Biochemist: The target is ferrous iron transport protein A from Lachnospiraceae: MDMTIPLSKTKEGSKSTVIKLCSKGVMRRRFQDIGITEGTRIECIKKSPLGDPCAYLIGGTLIAIRNDDAKDIIVKIGR

The starting antibody Fv, numbered sequentially along each chain, is: VH: DVKLVESGGGLVKLGGSLKLSCAASGFTFSSYYMSWVRQTPEKRLELVAVINKDGSKTYYPDTVKGRFTISRDNAQNTLYLQMSSLKSEDTALYYCARGQKSSHLVAEYWGQGTTLTVSS VL: DVVMTQTPLSLPVSLGDQASISCRSSQSLFEILIGNDLHWYLQKPGQSPKLLIYKVSNRASGVPDRFSGSGSGTDFTLKISRVEAEDLGVYFCSQTSFLPPTFGGGTKLEIK

The two are predicted to dock like this:
Amino acid sequence: MDMTIPLSKTKEGSKSTVIKLCSKGVMRRRFQDIGITEGTRIECIKKSPLGDPCAYLIGGTLIAIRNDDAKDIIVKIGR
Amino acid sequence: DVKLVESGGGLVKLGGSLKLSCAASGFTFSSYYMSWVRQTPEKRLELVAVINKDGSKTYYPDTVKGRFTISRDNAQNTLYLQMSSLKSEDTALYYCARGQKSSHLVAEYWGQGTTLTVSS
Amino acid sequence: DVVMTQTPLSLPVSLGDQASISCRSSQSLFEILIGNDLHWYLQKPGQSPKLLIYKVSNRASGVPDRFSGSGSGTDFTLKISRVEAEDLGVYFCSQTSFLPPTFGGGTKLEIK
Repeated sequence: MDMTIPLSKTKEGSKSTVIKLCSKGVMRRRFQDIGITEGTRIECIKKSPLGDPCAYLIGGTLIAIRNDDAKDIIVKIGR
Repeated sequence: DVKLVESGGGLVKLGGSLKLSCAASGFTFSSYYMSWVRQTPEKRLELVAVINKDGSKTYYPDTVKGRFTISRDNAQNTLYLQMSSLKSEDTALYYCARGQKSSHLVAEYWGQGTTLTVSS
Repeated sequence: DVVMTQTPLSLPVSLGDQASISCRSSQSLFEILIGNDLHWYLQKPGQSPKLLIYKVSNRASGVPDRFSGSGSGTDFTLKISRVEAEDLGVYFCSQTSFLPPTFGGGTKLEIK
């Protein structure tokens, strides 16, 4: 069953698809520039020992995102 | 105003134990990561422990891992550091520090420190 | 662990001089989206350290604009455009890009 949650709430190993990019301003542009848009697949690879930031696989590139920023990327959990 | 007040330092024998406290006020304590940072007699600064907002995640460098435990009581606005198996190299001034809201490991506010001296 | 190396260890100045302090890391601190997690603290005599600059170039609250930070990757610089008596003390750089967070050994800014 598909669930929509903030990317920051996904678990290590989960694969998700971007449903909505809620980021604004400069951070929205930065996300779009690295390829985060509706339909983008993102895998949560590793959470820091303190739970923030987390490493995600996006377009074949491993990218660290702070939870405060990742919360604005709404994803659907699933394939 | 943000205020952090450490207490509980003192003179302890090699191998002994001591618990430090940090009373926090002037901010929503449960909204911030907290850290202990120590300053050695040589004036070097070292992170000792970090704890997240609800206390569910902690981090320790290898130099203290297994001997020190950071904890927090969000109802009492208090941060703790339980130290055991103390070594001479643990002698230092111990600071309580509050992280920045988004950059959790950046020590935005520091207390005045409490001194631990480990004697042989 | 990431080693942070500061130069000089001691920086004697006259009031009103420009001062420049270098901090080098043993590996690059740059991370896409996050940037460089390189910070500066000032510890005045008899006081606790205080945050001066975070993430290379952002001044902490209440820090005057005569303080500026720059750099990227492994090389970082703190500049003070006109040194005042209240600026004297020990400056520490710090990185939080890697665990454990680590500090430089300090640079003492003192009067000639």

Structural biologist: All the structures, and every verdict on binding, come from computation rather than measurement.

Biochemist: What do heavy-chain Ser102Asn and Ser103Thr do with light-chain Ile34Val?

Structural biologist: The design underperforms the start in silico. In CDR-H3, Asn102 gains a hydrogen bond to target Asp68, while Thr103, like serine, only grazes target Arg66. In CDR-L1, the shorter Val34 hydrogen-bonds to Arg66 through backbone but loses target Pro53, which may outweigh the gains.

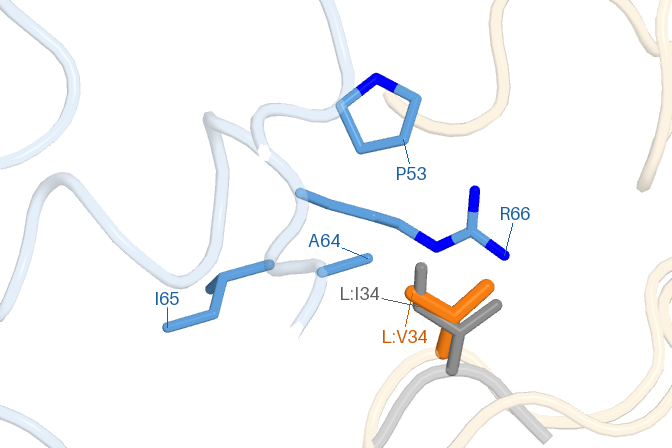
Light-chain Ile34Val near target Pro53, Ala64 and Arg66, with the old side chain gray, the new orange and the target blue. Dashes in these pictures mark polar contacts in a single prediction; the description keeps to bonds found in a majority of the models.

Biochemist: And heavy-chain Lys57Arg and Ser102Arg with light-chain Ser97Thr?

Structural biologist: These are expected to help and become the best design so far. In CDR-H2, Arg57 keeps lysine's contact with target Leu50, adds Gly51 and hydrogen-bonds to the Pro49 backbone. Arg102 forms salt bridges with the target's helical Asp68 and Asp69, which serine could not. Position 97, in CDR-L3, makes no lasting contact either way.

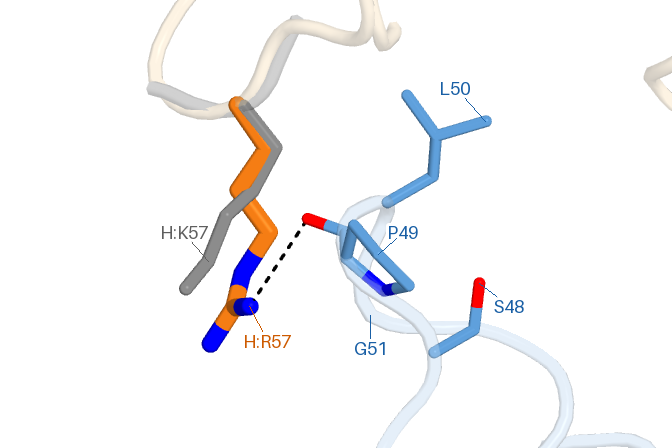
Heavy-chain Lys57Arg beside target Pro49, Leu50 and Gly51.

Biochemist: What about light-chain Ile34Thr and Leu99Gly?

Structural biologist: They are expected to hurt badly. Ile34 lay against target Pro53, Ala64 and Arg66, and Leu99, in CDR-L3, against target Pro49. Both edits remove hydrophobic bulk, but the new complex is too uncertain for its contacts to be read.

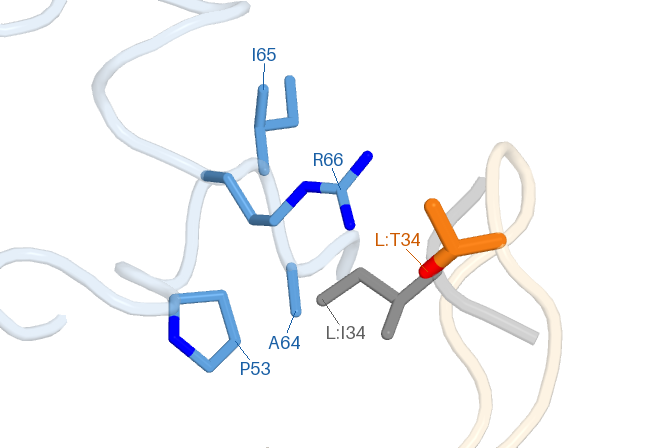
Light-chain Ile34Thr with target Pro53, Ala64 and Arg66.

Biochemist: How do heavy-chain Tyr33Trp and Ser103Lys fare?

Structural biologist: In silico, they underperform the best design so far. In CDR-H1, Trp33 touches target Leu50 and Asp52 but lacks tyrosine's hydrogen bond to the Leu50 backbone. Lys103 brings a positive charge up against target Arg66, probably a source of repulsion.

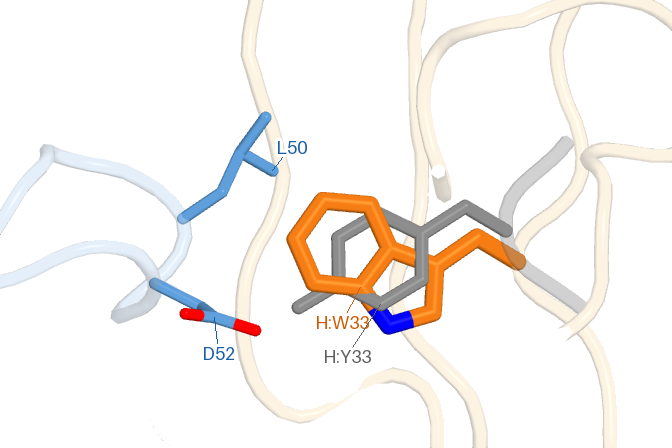
Heavy-chain Tyr33Trp near target Leu50 and Asp52.

Biochemist: Take heavy-chain Asn52Lys and His104Leu with light-chain Glu31Ala.

Structural biologist: That combination is expected to hurt. In CDR-H3, Leu104 still touches target Asp52 but cannot supply histidine's hydrogen bond, a plausible cost beside a carboxylate. Heavy-chain position 52 only skims target Leu50 either way, and light-chain Ala31 gives up a faint contact with target Ala64.

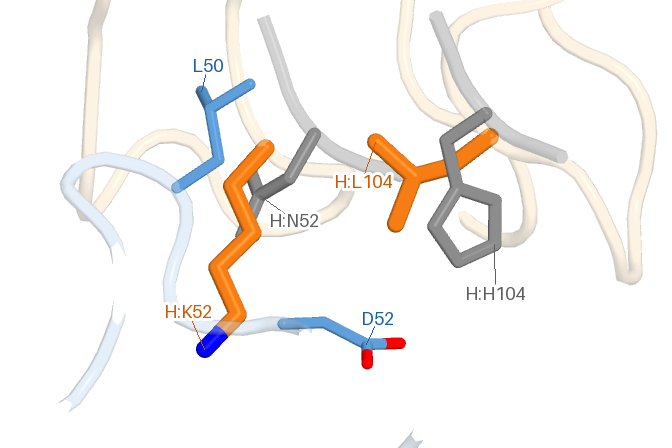
Heavy-chain His104Leu and Asn52Lys with target Leu50 and Asp52.

Biochemist: What happens with light-chain Leu33Ile and Lys55Gln?

Structural biologist: The pair outperforms in silico, giving a new best design so far. In CDR-L1, Ile33 retains leucine's contacts with target Arg30, Phe31, Ile34, Ile63 and Ile65, and adds Met27 in this largely hydrophobic helix-and-strand patch. In CDR-L2, Gln55 removes a positive charge near target Arg66, which now hydrogen-bonds to heavy-chain Ser103. Either edit could be responsible.

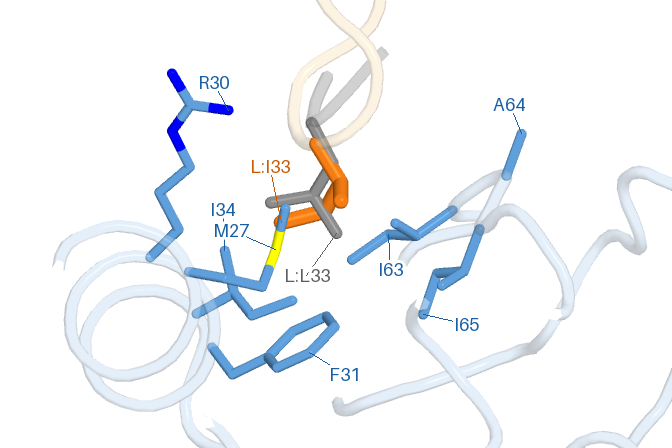
Light-chain Leu33Ile among target Met27, Arg30, Phe31, Ile34, Ile63 and Ile65.

Biochemist: And heavy-chain Ile51Lys with light-chain Glu31Gln?

Structural biologist: They are expected to help, so this is now the best design so far. The contacts don't explain why. Heavy-chain position 51, in CDR-H2, stays off the target, and Gln31 brushes target Ala64 as glutamate did. Light-chain Ile32 and Ile33 even lose some packing.

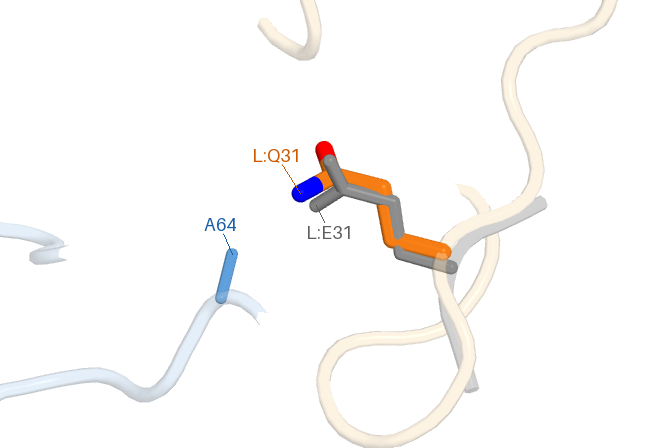
Light-chain Glu31Gln beside target Ala64.

Biochemist: What comes of heavy-chain Arg57Ser and Tyr59Arg?

Structural biologist: This CDR-H2 pair underperforms in silico. Ser57 hydrogen-bonds to the target's Pro49 backbone and keeps Leu50 but loses Gly51. Arg59 touches Pro49 as well as tyrosine's partner, Leu50. Heavy-chain Tyr33 stops packing against Leu50, so this target loop may be less snugly enclosed.

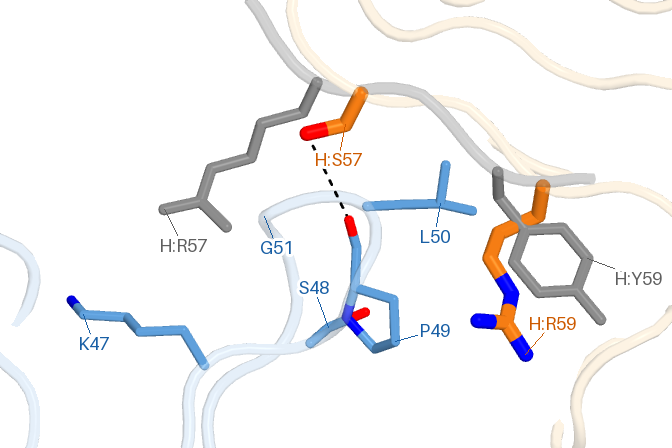
Heavy-chain Arg57Ser and Tyr59Arg by target Pro49, Leu50 and Gly51.

Biochemist: Consider heavy-chain Ser103Val with light-chain Ile34Thr.

Structural biologist: These are expected to hurt considerably. Val103 rests against target Arg66 without the hydroxyl that hydrogen-bonded to it. The smaller, more polar Thr34 keeps Arg66 but loses target Pro53 and Ala64. Both changes plausibly weaken the hold on this region.

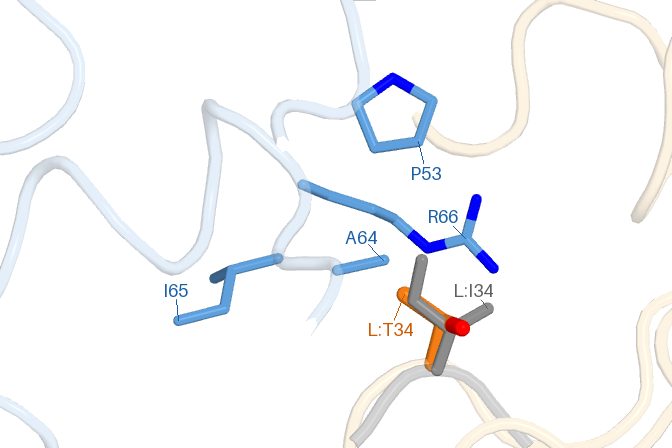
Light-chain Ile34Thr near target Pro53, Ala64 and Arg66.

Biochemist: What about light-chain Ile33Leu, Ile34Arg and Gln55Lys?

Structural biologist: The design underperforms by a wide margin in silico. Leu33 trades target Met27 for Ile65. Arg34 keeps target Pro53 and Ala64 but loses Arg66, and Lys55 loses its faint touch there. Arg66 also parts from its light-chain Asp37 salt bridge and heavy-chain Ser103 hydrogen bond, perhaps displaced by the added positive charge.

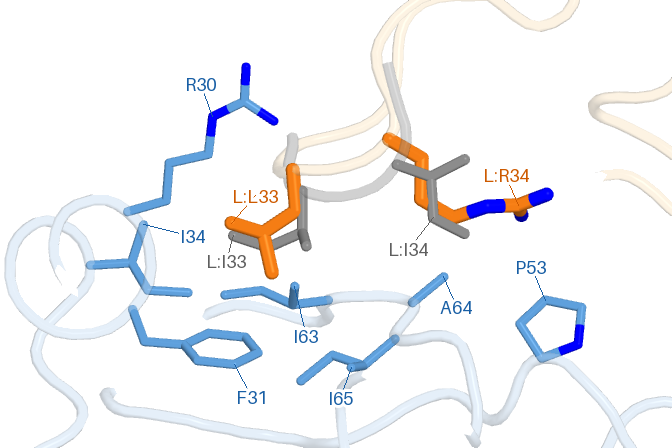
Light-chain Ile33Leu and Ile34Arg with target Phe31, Pro53, Ile63 and Ala64.

Biochemist: How about heavy-chain Tyr33Phe and Val50Glu with light-chain Leu99Met?

Structural biologist: Predicted binding is about unchanged, and the best design so far stays. Phe33 loses the hydrogen bond to target Leu50 but still packs there, as does Glu50 in CDR-H2. Met99 lets go of target Pro49. Heavy-chain Tyr59 picks up Pro49 and His104 picks up Leu50, which may compensate.

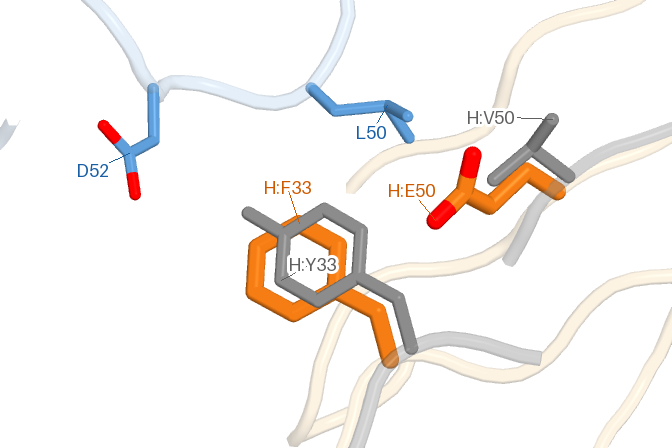
Heavy-chain Tyr33Phe and Val50Glu near target Leu50 and Asp52.

Biochemist: And heavy-chain Tyr33Pro and Leu105Phe with light-chain Leu99Tyr?

Structural biologist: Together they are expected to hurt. Phe105, in CDR-H3, keeps target Leu50, and Tyr99 adds target Ser48 to Pro49. But Pro33 loses Leu50 entirely and heavy-chain His104 leaves target Asp52, losses the larger rings apparently cannot offset.

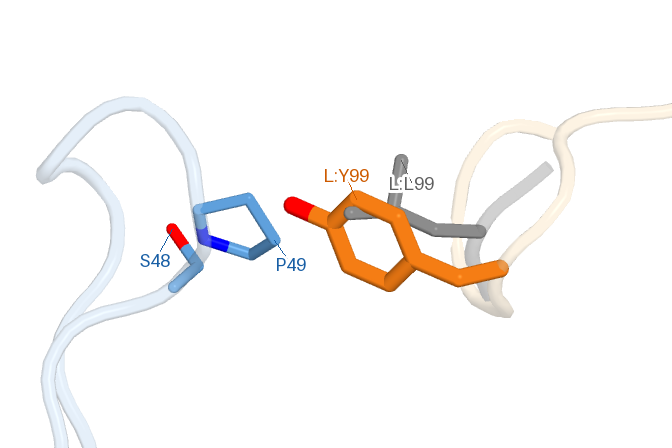
Light-chain Leu99Tyr beside target Ser48 and Pro49.

Biochemist: What do heavy-chain Val50Phe and light-chain Ile33Met do?

Structural biologist: In silico, they underperform severely. Phe50 still touches target Leu50, but heavy-chain Leu105 no longer does, suggesting crowding. Flexible Met33 keeps most of isoleucine's patch, exchanging target Met27 for Ile65. Heavy-chain Ser103 also loses its hydrogen bond to target Arg66.

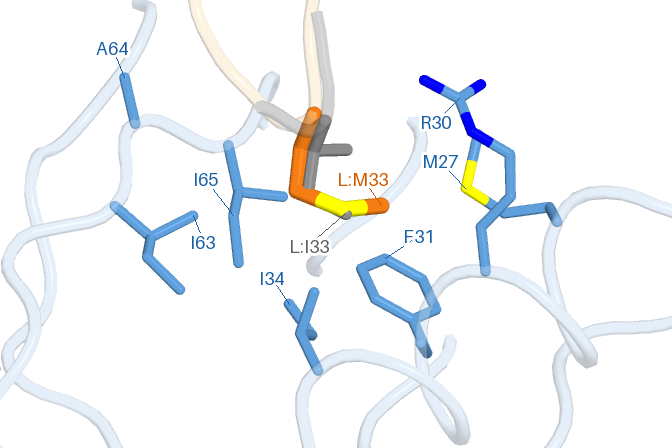
Light-chain Ile33Met among target Met27, Arg30, Phe31, Ile34, Ile63 and Ile65.

Biochemist: Take heavy-chain Tyr33Ile and Arg57Tyr.

Structural biologist: They are expected to hurt a great deal. Tyr57 preserves arginine's contacts with target Leu50 and Gly51, but Ile33 loses both the packing and the hydrogen bond at Leu50, perhaps for lack of reach. The bond from heavy-chain Ser103 to target Arg66 disappears too.

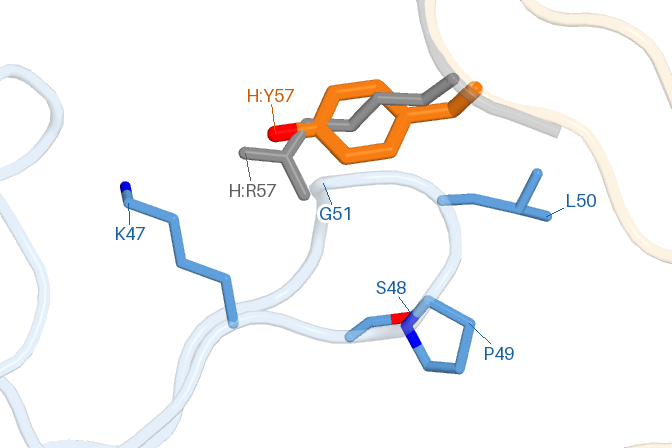
Heavy-chain Arg57Tyr by target Pro49, Leu50 and Gly51.

Biochemist: And heavy-chain Val50Tyr with light-chain Ile33Glu?

Structural biologist: This pair underperforms heavily in silico. Glu33 forms a salt bridge with target Arg30 and keeps Phe31 but abandons target Met27, Ile34 and Ile63, suggesting that charge is a poor substitute for hydrophobic packing here. Tyr50 touches target Leu50 while heavy-chain Leu105 loses it, as with phenylalanine.

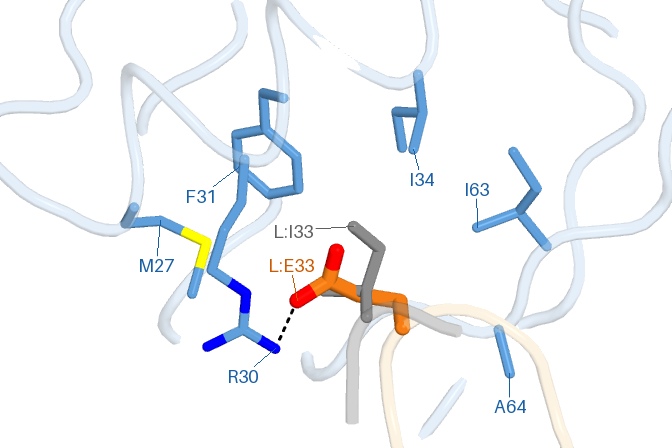
Light-chain Ile33Glu near target Met27, Arg30, Phe31, Ile34 and Ile63.

Biochemist: Which design is best overall?

Structural biologist: The one carrying heavy-chain Ile51Lys, Lys57Arg and Ser102Arg with light-chain Glu31Gln, Leu33Ile, Lys55Gln and Ser97Thr. It far outperforms the start in silico, with a confidently predicted interface.

Its sequence is: VH: DVKLVESGGGLVKLGGSLKLSCAASGFTFSSYYMSWVRQTPEKRLELVAVKNKDGSRTYYPDTVKGRFTISRDNAQNTLYLQMSSLKSEDTALYYCARGQKRSHLVAEYWGQGTTLTVSS VL: DVVMTQTPLSLPVSLGDQASISCRSSQSLFQIIIGNDLHWYLQKPGQSPKLLIYQVSNRASGVPDRFSGSGSGTDFTLKISRVEAEDLGVYFCSQTTFLPPTFGGGTKLEIK

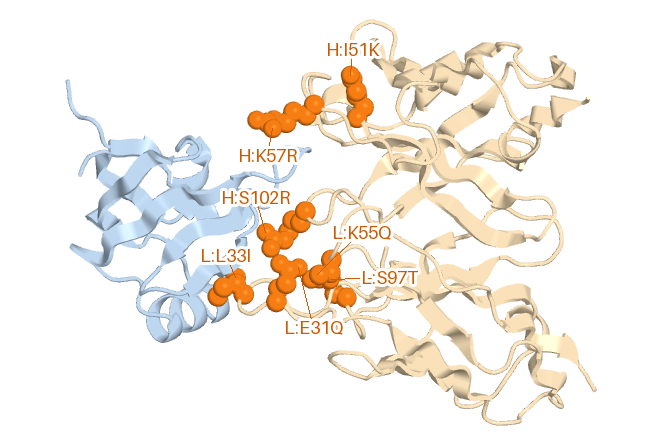
The final complex, with the target pale blue, the binder pale orange and side chains that differ from the start as orange spheres.

Biochemist: So what does this target want from a binder?

Structural biologist: Edits came in groups, so individual preferences are inferences. The predictions favor isoleucine at light-chain 33, against the target's hydrophobic patch around Phe31, and at light-chain 34, across target Pro53, Ala64 and Arg66.

They favor enclosing target Leu50 with heavy-chain Tyr33, Val50, Arg57, Tyr59 and Leu105, with light-chain Leu99 against neighboring Pro49. Phenylalanine appears tolerable at heavy-chain 33, as does glutamate at heavy-chain 50.

They also favor matched polar partners: heavy-chain Arg102 for target Asp68 and Asp69, heavy-chain His104 for target Asp52, and light-chain Asp37 and heavy-chain Ser103 for target Arg66, with neutral light-chain Gln55 nearby.

They argue against further positive charge beside Arg66, smaller or charged residues at light-chain 34, glutamate at light-chain 33, aromatic bulk at heavy-chain 50, and losing the aromatic ring at heavy-chain 33.